The binder covered a patch on the beta subunit of indolepyruvate oxidoreductase from Eubacteriales where a helix lies beside a beta strand. This surface offered hydrophobic side chains, small glycines and strand backbone available for hydrogen bonding, with charged residues around them.

Target sequence: MKTKNIMIVGVGGQGTLLTSRILGGLAMDAGYDVKLSEVHGMAQRGGSVVTFVRYGDQVAEPIVEEGLADVIIAFERLEALRYAHFLKPDGVMILNDWRIDPMPVVIGAAQYPEHIIETLEQTHKVYTINATEEAKKLGNPRVFNMIVLGMASRHMDFSRDQWYQVIEKAVPPKTIEINKKAFETGAAQ

The binder was a 126-residue nanobody (VHH) that reached this patch with its CDR2 and CDR3 loops.

Starting sequence: QVQLVESGGGLVQAGGSLRLSCAVSGRTSSNSLFGWFRQAPGKEREFVATISSRIGLTLYADSVKGRFTISRDTAKNMVFLQMNSLKIEDTALYYCAVIASDHISFSKKAERYDYWGQGTQVTVSS

Folding the sequences together gives this model.
């Protein structure tokens, strides 16, 4: 199997660790080698976080080169735009439609770009969901990242049972059912 | 350089328990992946369990799932394998191994592990 390249992009604190656990476990359960790396990319502190998840029969390098990502999972709008150049021409962007202002915007030194989703759609396949609102509708705002993963699952080559087995291992036992429900909410999109 | 020294092997009756220990010395990172492998006479070395405390991931071979538990004590630089409900087919030489990388790497394949212990024998009798 050829190496698959997944990028997870966002701002610190947006659940990249859980996403990494699930994708890592999923690929390992399928018998693949996995390399994960976390890079403080273009921002210095408290900002941009990029995780590379690479899996396949043989994975030589932990970092994804530009233009080679099969899937980008983005938890924040601007981070999606910042890293879009990593996506393959036929790759897929899965985007949590959520805004977190970087420090230059907070202090008034820059403006948050408008029309990010429209811009991305001009050159990439983009699937969006306001996972924060969907998680609130489910009664648990903490499951927004599982909703995003549910949407991403439609563009990955793993069965529903493979996803559930990993989710059961990755989340606290008391939260398994709400996390599965969140996953299904995203997968229905 | 990383050194791994296993201990805790021995003779045990079927249905019994053993706890294997792996003392880790040398340079490792929080990204290092530790695993246990075993090799029965005349068979290939097989994956038993792996642990990454960095992302909280543990994985087990199907043949030991529910019976064996891998754990790590980072403060003491130890890796453990708790083996319960032992069966005759668990008889093997058990190895501790590590992928010592600056990046988190996972594999069930023995050839991906950089450093190995000498092994500790586990013998299960009827």
């Amino acid at each position: 199997m050829k190496t698959k390249n997944i990028m997870i992009v966002g701002v610190g604190g947006q659940g990249t660790l859980l996403t990494s656990r699930i994708l890592g476990g999923l690929a390992m359960d399928a018998g693949y080698d996995v390399k994960l790396s976390e890079v403080h990319g273009m921002a210095q502190r408290g900002g941009s976080v990029v995780t590379f998840v690479r899996y396949g029969d043989q994975v030589a390098e932990p970092i994804v080169e530009e233009g080679l990502a099969d899937v980008i999972i983005a938890f924040e709008r601007l981070e999606a735009l910042r890293y879009a150049h990593f996506l393959k021409p036929d790759g897929v962007m899965i985007l949590n439609d959520w805004r977190i202002d970087p420090m230059p915007v907070v202090i008034g030194a820059a403006q948050y770009p408008e029309h990010i989703i429209e811009t991305l759609e001009q050159t990439h396949k983009v699937y969006t969901i306001n996972a924060t609102e969907e998680a609130k509708k489910l009664g648990n705002p903490r499951v927004f990242n599982m909703i995003v993963l549910g949407m991403a699952s439609r563009h990955m080559d793993f069965s529903r049972d493979q996803w559930y087995q990993v989710i059961e291992k990755a989340v606290p036992p008391k939260t398994i059912e709400i996390n599965k429900k969140a996953f299904e909410t995203g997968a229905a999109q | 350089q990383v050194q791994l020294v296993e201990s805790g092997g021995g003779l045990v009756q079927a249905g019994g328990s053993l706890r294997l220990s792996c003392a880790v010395s040398g340079r490792t990172s929080s990204n290092s992946l530790f695993g246990w492998f075993r090799q029965a006479p005349g068979k290939e070395r097989e994956f038993v369990a792996t642990i990454s405390s960095r992302i909280g991931l543990t994985l087990y071979a199907d043949s030991v799932k529910g019976r064996f538990t891998i754990s790590r004590d980072t403060a003491k630089n130890m890796v453990f394998l708790q083996m319960n409900s032992l069966k005759i087919e668990d008889t093997a030489l058990y190895y501790c191994a590590v992928i010592a990388s600056d990046h988190i790497s996972f594999s069930k394949k023995a050839e991906r592990y950089d450093y190995w212990g000498q092994g500790t024998q586990v013998t299960v009798s009827s």

Residues are numbered sequentially along each chain, not by an antibody scheme. All structures and outcomes here were computed rather than measured, and real binding may differ. Each design was made from the parent, meaning the best design up to that point, and was compared with it.

The first design carried L59I in CDR2, where the binder's Leu59 rested against Met28 of the target helix. In the model, this swap appeared to leave the binder far better at binding the target, and the design became the parent. Ile59 lay against the same methionine, so the contacts alone did not explain the gain. Isoleucine branches closer to the backbone than leucine and may have fitted this surface more snugly.

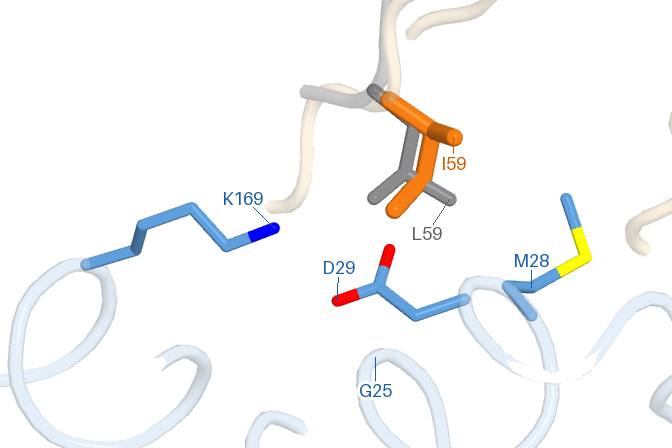
The L59I swap near target Gly25, Met28, Asp29 and Lys169, with the old side chain in gray, the new one in orange and the target's residues in blue. The close-ups each come from a single predicted structure, whose polar contacts are dashed; the description keeps to bonds found in a majority of the models.

In CDR3, S107F replaced a serine that hydrogen-bonded to the target's Asp33. When binding was computed, the swap hurt it badly, and Ser107 was retained. The model could not place this design on the target with confidence. Phenylalanine has no hydroxyl to offer the aspartate, and its ring was probably too bulky for this polar spot.

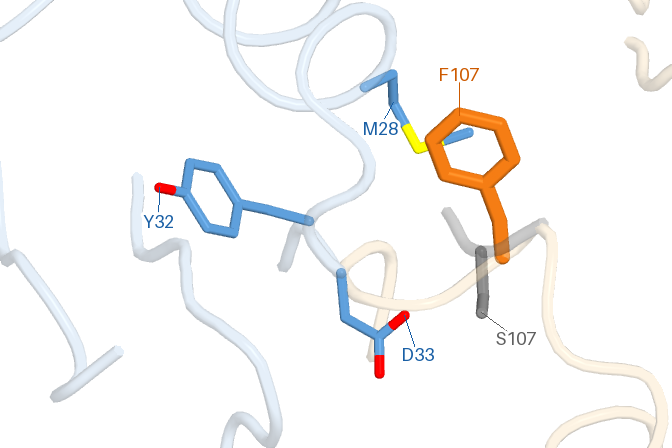
The S107F swap, laid onto the parent's pose, with target Met28, Tyr32 and Asp33.

The next design combined I55F and R112S. Ile55 had touched target Leu17 and made a backbone hydrogen bond to target Arg21, while Arg112 had formed a salt bridge with target Asp33 and a hydrogen bond to the backbone of target Asp57. Predicted binding was far worse than that of the parent, and neither swap was kept. No reliable bound arrangement emerged. Crowding by the ring, loss of the arginine's polar contacts, or both could have been responsible.

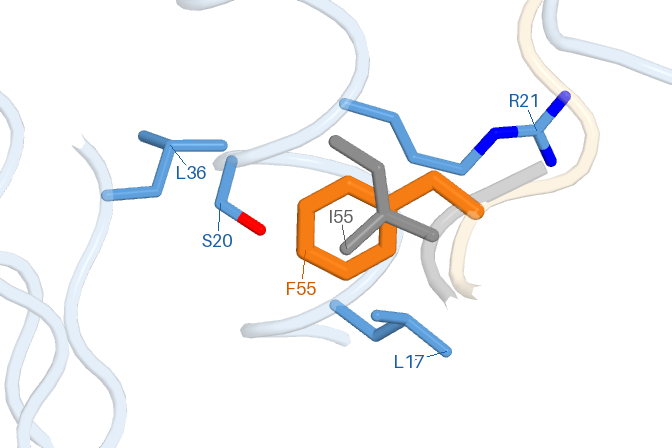
The I55F swap with target Leu17, Ser20, Arg21 and Leu36.

K108N altered a CDR3 lysine that lay against the target's Met28. The modelled binder appeared much worse at binding, and the swap was dropped. Its position on the target was uncertain. Lysine carries its charge on a long hydrocarbon stem, and the short, polar asparagine probably could not cover the methionine in the same way.

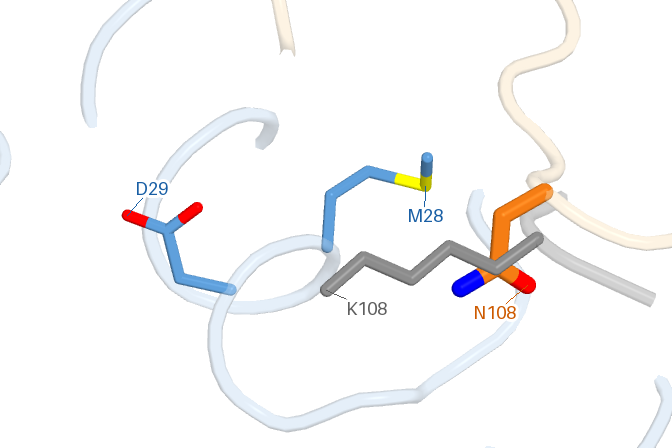
The K108N swap with target Met28 and Asp29.

R54Y exchanged the CDR2 arginine that formed a salt bridge with the target's Glu38. The swap greatly hurt predicted binding, so the parent stood. The model settled on no trustworthy complex. Tyrosine put a rigid, neutral ring in place of a flexible, positive side chain, and either difference may have mattered beside the glutamate.

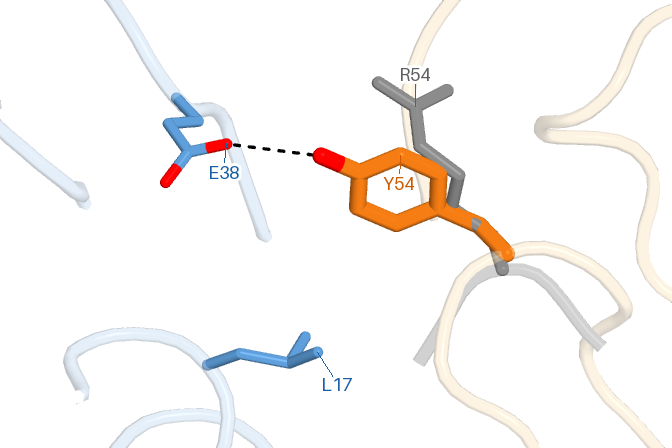
The R54Y swap with target Leu17 and Glu38.

R54K replaced the same arginine, the partner of target Glu38, with lysine. Computed binding was on par with that of the parent, which kept its place. Lys54 made no salt bridge and only grazed target Leu17. That particular bridge therefore seemed dispensable, at least while the side chain stayed flexible and positively charged.

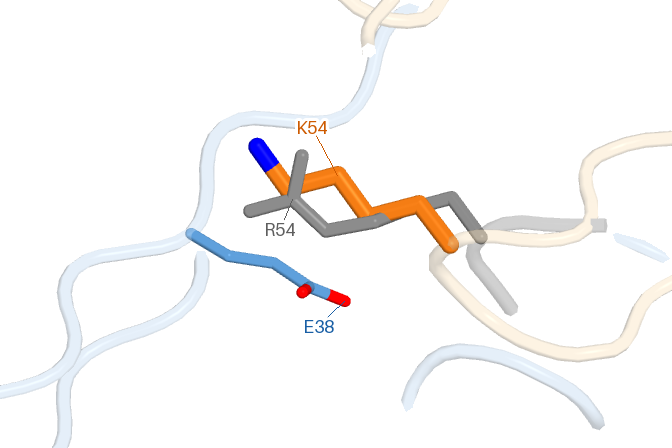
The R54K swap with target Glu38.

L57F changed a CDR2 leucine that sat against Arg21 and Gly25 of the target helix. In the model, the swap appeared to weaken binding, and it was not carried forward. Phe57 touched the same residues, leaving no obvious explanation in the contacts. A glycine lets a neighbouring side chain approach the helix closely, and leucine may have matched that surface better than a flat ring.

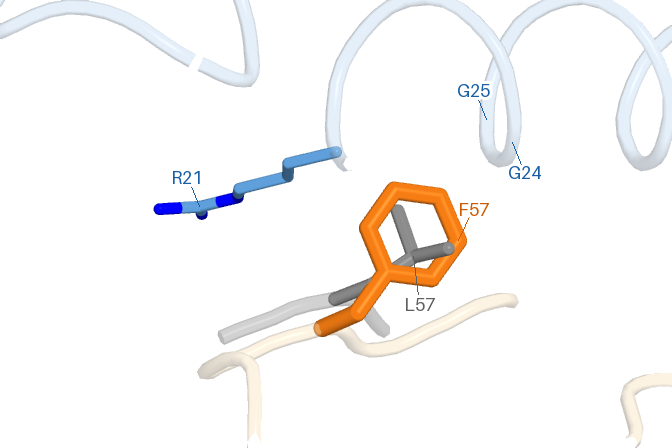
The L57F swap with target Arg21, Gly24 and Gly25.

R54F put phenylalanine in place of the arginine paired with target Glu38. Evaluated in the model, it hurt binding severely and was discarded. Phe54 scarcely reached Glu38, and contacts shifted elsewhere. Binder Ile55 gained packing against target Arg21, and binder Lys108 gained a hydrogen bond to the backbone of target Asp29. However, binder Lys109 lost its salt bridge with target Asp33, and binder Arg112 came near the like charge of target Lys35. Together with the tyrosine and lysine results, this suggested that position 54 suited a flexible, positive residue much better than an aromatic one.

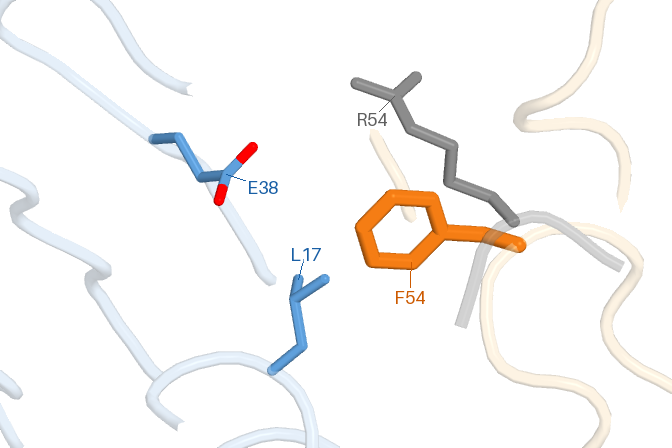
The R54F swap with target Leu17 and Glu38.

K108Y introduced tyrosine where the binder's lysine leaned on target Met28. Binding after this swap was predicted to be far worse than that of the parent, and Lys108 stayed. The design could not be placed reliably. Since neither a small amide nor a large ring had substituted for lysine, its slender reach, its charge or both were probably important.

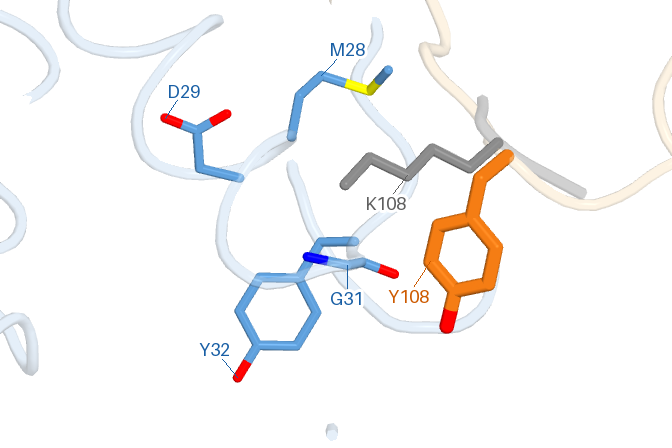
The K108Y swap, laid onto the parent's pose, with target Met28, Asp29, Gly31 and Tyr32.

G56A and I59V were made together in CDR2. In the parent, Gly56 only brushed target Arg21, and Ile59 contacted target Met28. The pair appeared to leave the modelled binder better at binding, and both swaps were carried forward. Ala56 made a backbone hydrogen bond to Arg21, as Gly56 had in the starting design, and Val59 kept the contact with Met28. Alanine may have steadied the loop while valine preserved a branched hydrophobic side chain, but neither swap was tried alone, so neither could be given the credit.

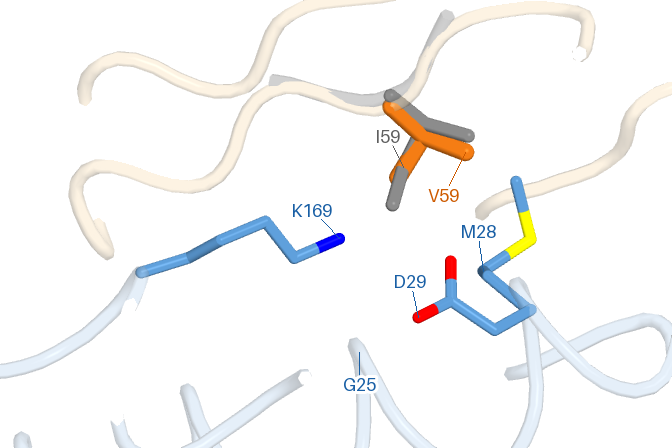
The I59V swap with target Gly25, Met28, Asp29 and Lys169.

L57E replaced the binder leucine that now covered target Arg21, Gly24 and Gly25. The swap did great harm to computed binding and was rejected. No dependable complex was obtained. Although glutamate can pair with arginine, the likely cost of pressing a charge against the helix and giving up leucine's nonpolar packing seemed to outweigh any such attraction.

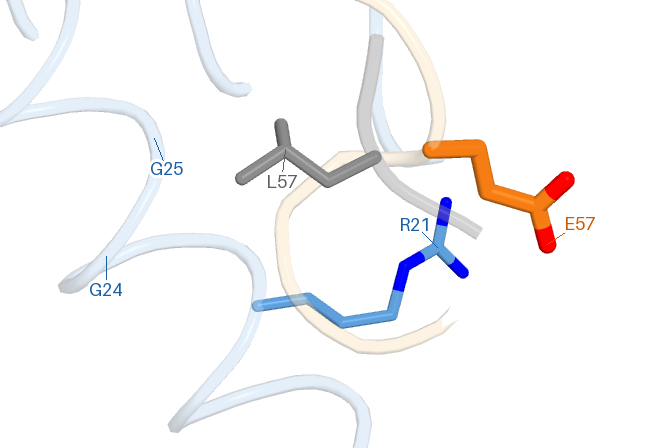
The L57E swap with target Arg21, Gly24 and Gly25.

F106L changed a CDR3 residue that spanned the target's helix and strand. Phe106 touched target Met28, Val34 and Leu36, and its backbone hydrogen-bonded to that of Val34. Predicted binding was better than that of the parent, and this design took its place. Leu106 kept all of those contacts and also reached target Gly24, which binder Leu57 ceased to touch. The smaller aliphatic side chain may have settled more easily between helix and strand than the ring had.

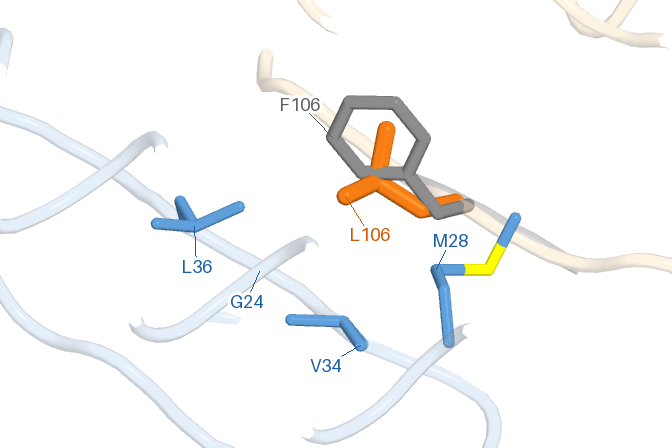
The F106L swap with target Gly24, Met28, Val34 and Leu36.

R112Y exchanged the CDR3 arginine that lay against target Asp33, formed a salt bridge with it and hydrogen-bonded to the backbone of target Asp57. In the model, the binder appeared worse at binding, and Arg112 was retained. Tyr112 still touched Asp33 but made neither polar interaction. Contact alone was apparently a poor substitute for the charge and hydrogen bonding of arginine.

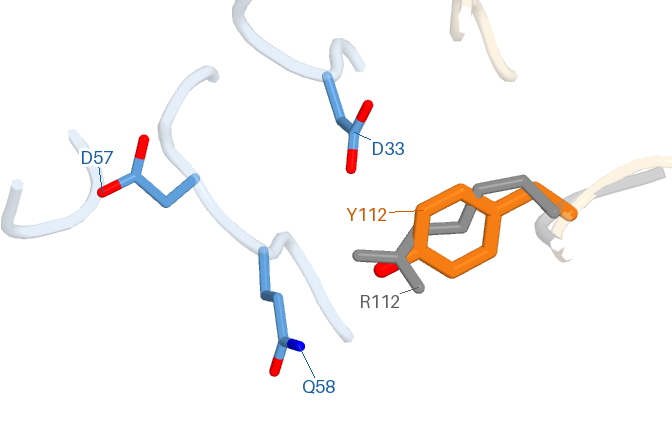
The R112Y swap with target Asp33, Asp57 and Gln58.

I55V shortened the CDR2 isoleucine that touched target Leu17 and made a backbone hydrogen bond to target Arg21. When binding was computed, the swap hurt it, and the parent was unchanged. Val55 kept the hydrogen bond but no longer reached Leu17, and binder Leu106 lost its packing against target Gly24 and Leu36. The extra carbon of isoleucine seemed to matter both locally and for the seating of CDR3.

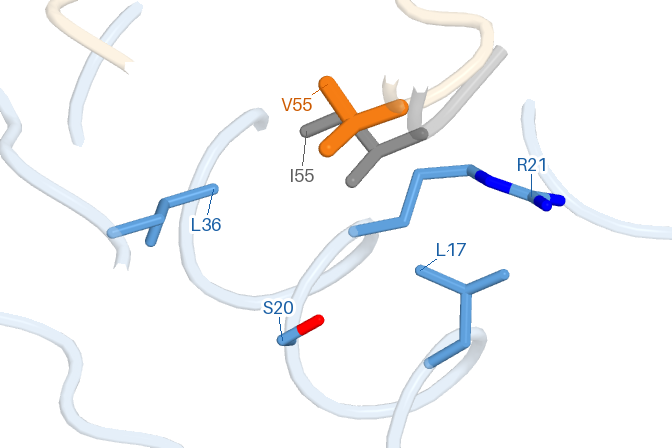
The I55V swap with target Leu17, Ser20, Arg21 and Leu36.

V59D placed aspartate where the binder's valine met target Met28. Expected binding fell far below that of the parent, and Val59 stayed. Asp59 lost the methionine contact and sat close to the negative charge of target Asp29, while binder Lys108 lost its hydrogen bond to the Met28 backbone. Charge repulsion probably compounded the loss of hydrophobic packing.

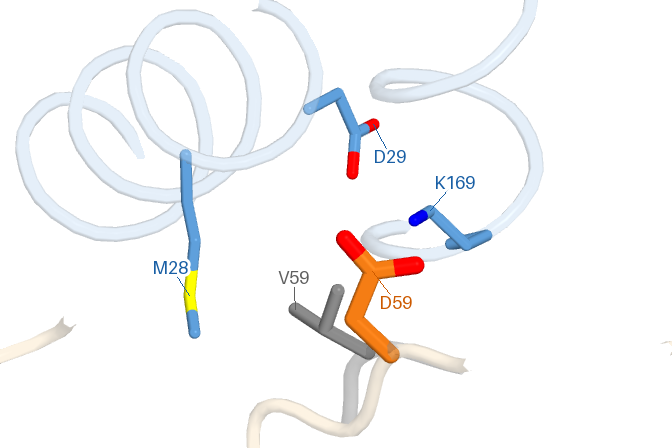
The V59D swap with target Met28, Asp29 and Lys169.

A56W and K108W put a tryptophan into each loop. Ala56 had made a backbone hydrogen bond to target Arg21, and Lys108 had lain along target Met28 and hydrogen-bonded to its backbone. The pair appeared to leave the modelled binder far worse at binding, and both were dropped. The model gave no convincing placement. The result agreed with the earlier losses on replacing Lys108, so it did not establish whether position 56 could accept a large residue.

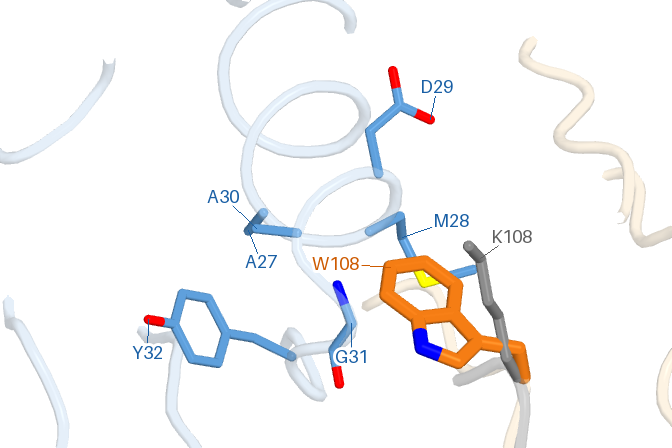
The K108W swap, laid onto the parent's pose, with target residues Ala27 through Tyr32.

L57F was also combined with L106S. Binder Leu57 had rested on target Arg21 and Gly25, while binder Leu106 had contacted target Gly24, Met28, Val34 and Leu36 and paired with the Val34 backbone. Together the swaps sharply hurt predicted binding, and neither was kept. The bound arrangement was too uncertain to interpret. Serine probably left the hydrophobic patch unfilled, but L57F had already been unfavorable in an earlier parent, and their shares of the loss could not be separated.

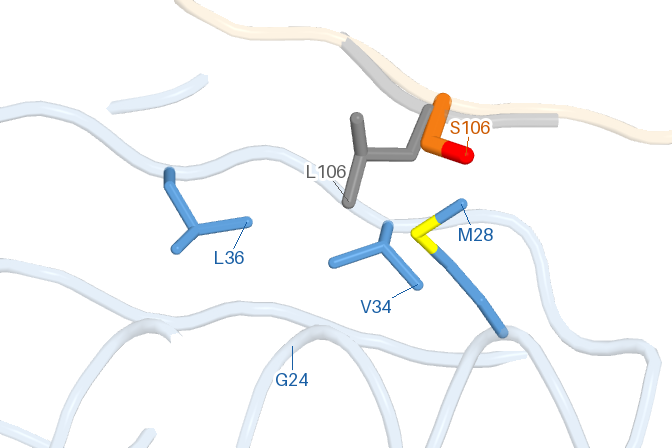
The L106S swap with target Gly24, Met28, Val34 and Leu36.

The best design overall differed from the start by G56A, L59V (reached by way of isoleucine) and F106L. It was predicted to bind far better than the starting nanobody, and its interface was modelled with confidence.

Final sequence: QVQLVESGGGLVQAGGSLRLSCAVSGRTSSNSLFGWFRQAPGKEREFVATISSRIALTVYADSVKGRFTISRDTAKNMVFLQMNSLKIEDTALYYCAVIASDHISLSKKAERYDYWGQGTQVTVSS

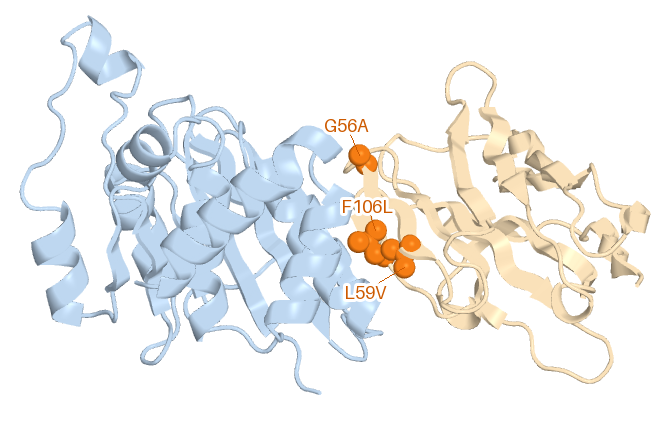
The whole final complex, with the target in pale blue, the binder in pale orange and the side chains changed by G56A, L59V and F106L as orange spheres.

Overall, the predictions favored a binder that met this target's hydrophobic surface with moderately sized aliphatic side chains. Leucine was preferred to phenylalanine both at binder position 106, against target Gly24, Met28, Val34 and Leu36, and at binder position 57, against target Arg21 and Gly25. Position 55 did best with isoleucine, long enough to reach target Leu17. Position 59, on target Met28, suited a nonpolar residue branched near the backbone, either isoleucine or valine accompanied by Ala56. The backbones of binder Ile104 and Leu106 paired with the target strand in both the starting and final models, although position 104 was never varied.

Around that core, the predictions favored keeping the polar residues. Binder Ser107, Arg112 and the untested Lys109 gathered at target Asp33, binder Lys108 lay along target Met28, and either arginine or lysine served at position 54 near target Glu38. The changes to avoid, as modelled, were aromatic rings at binder positions 54, 57, 107, 108 and 112, shorter side chains at 55 and 108, and negative charges at 57 and 59, where the binder pressed against the helix.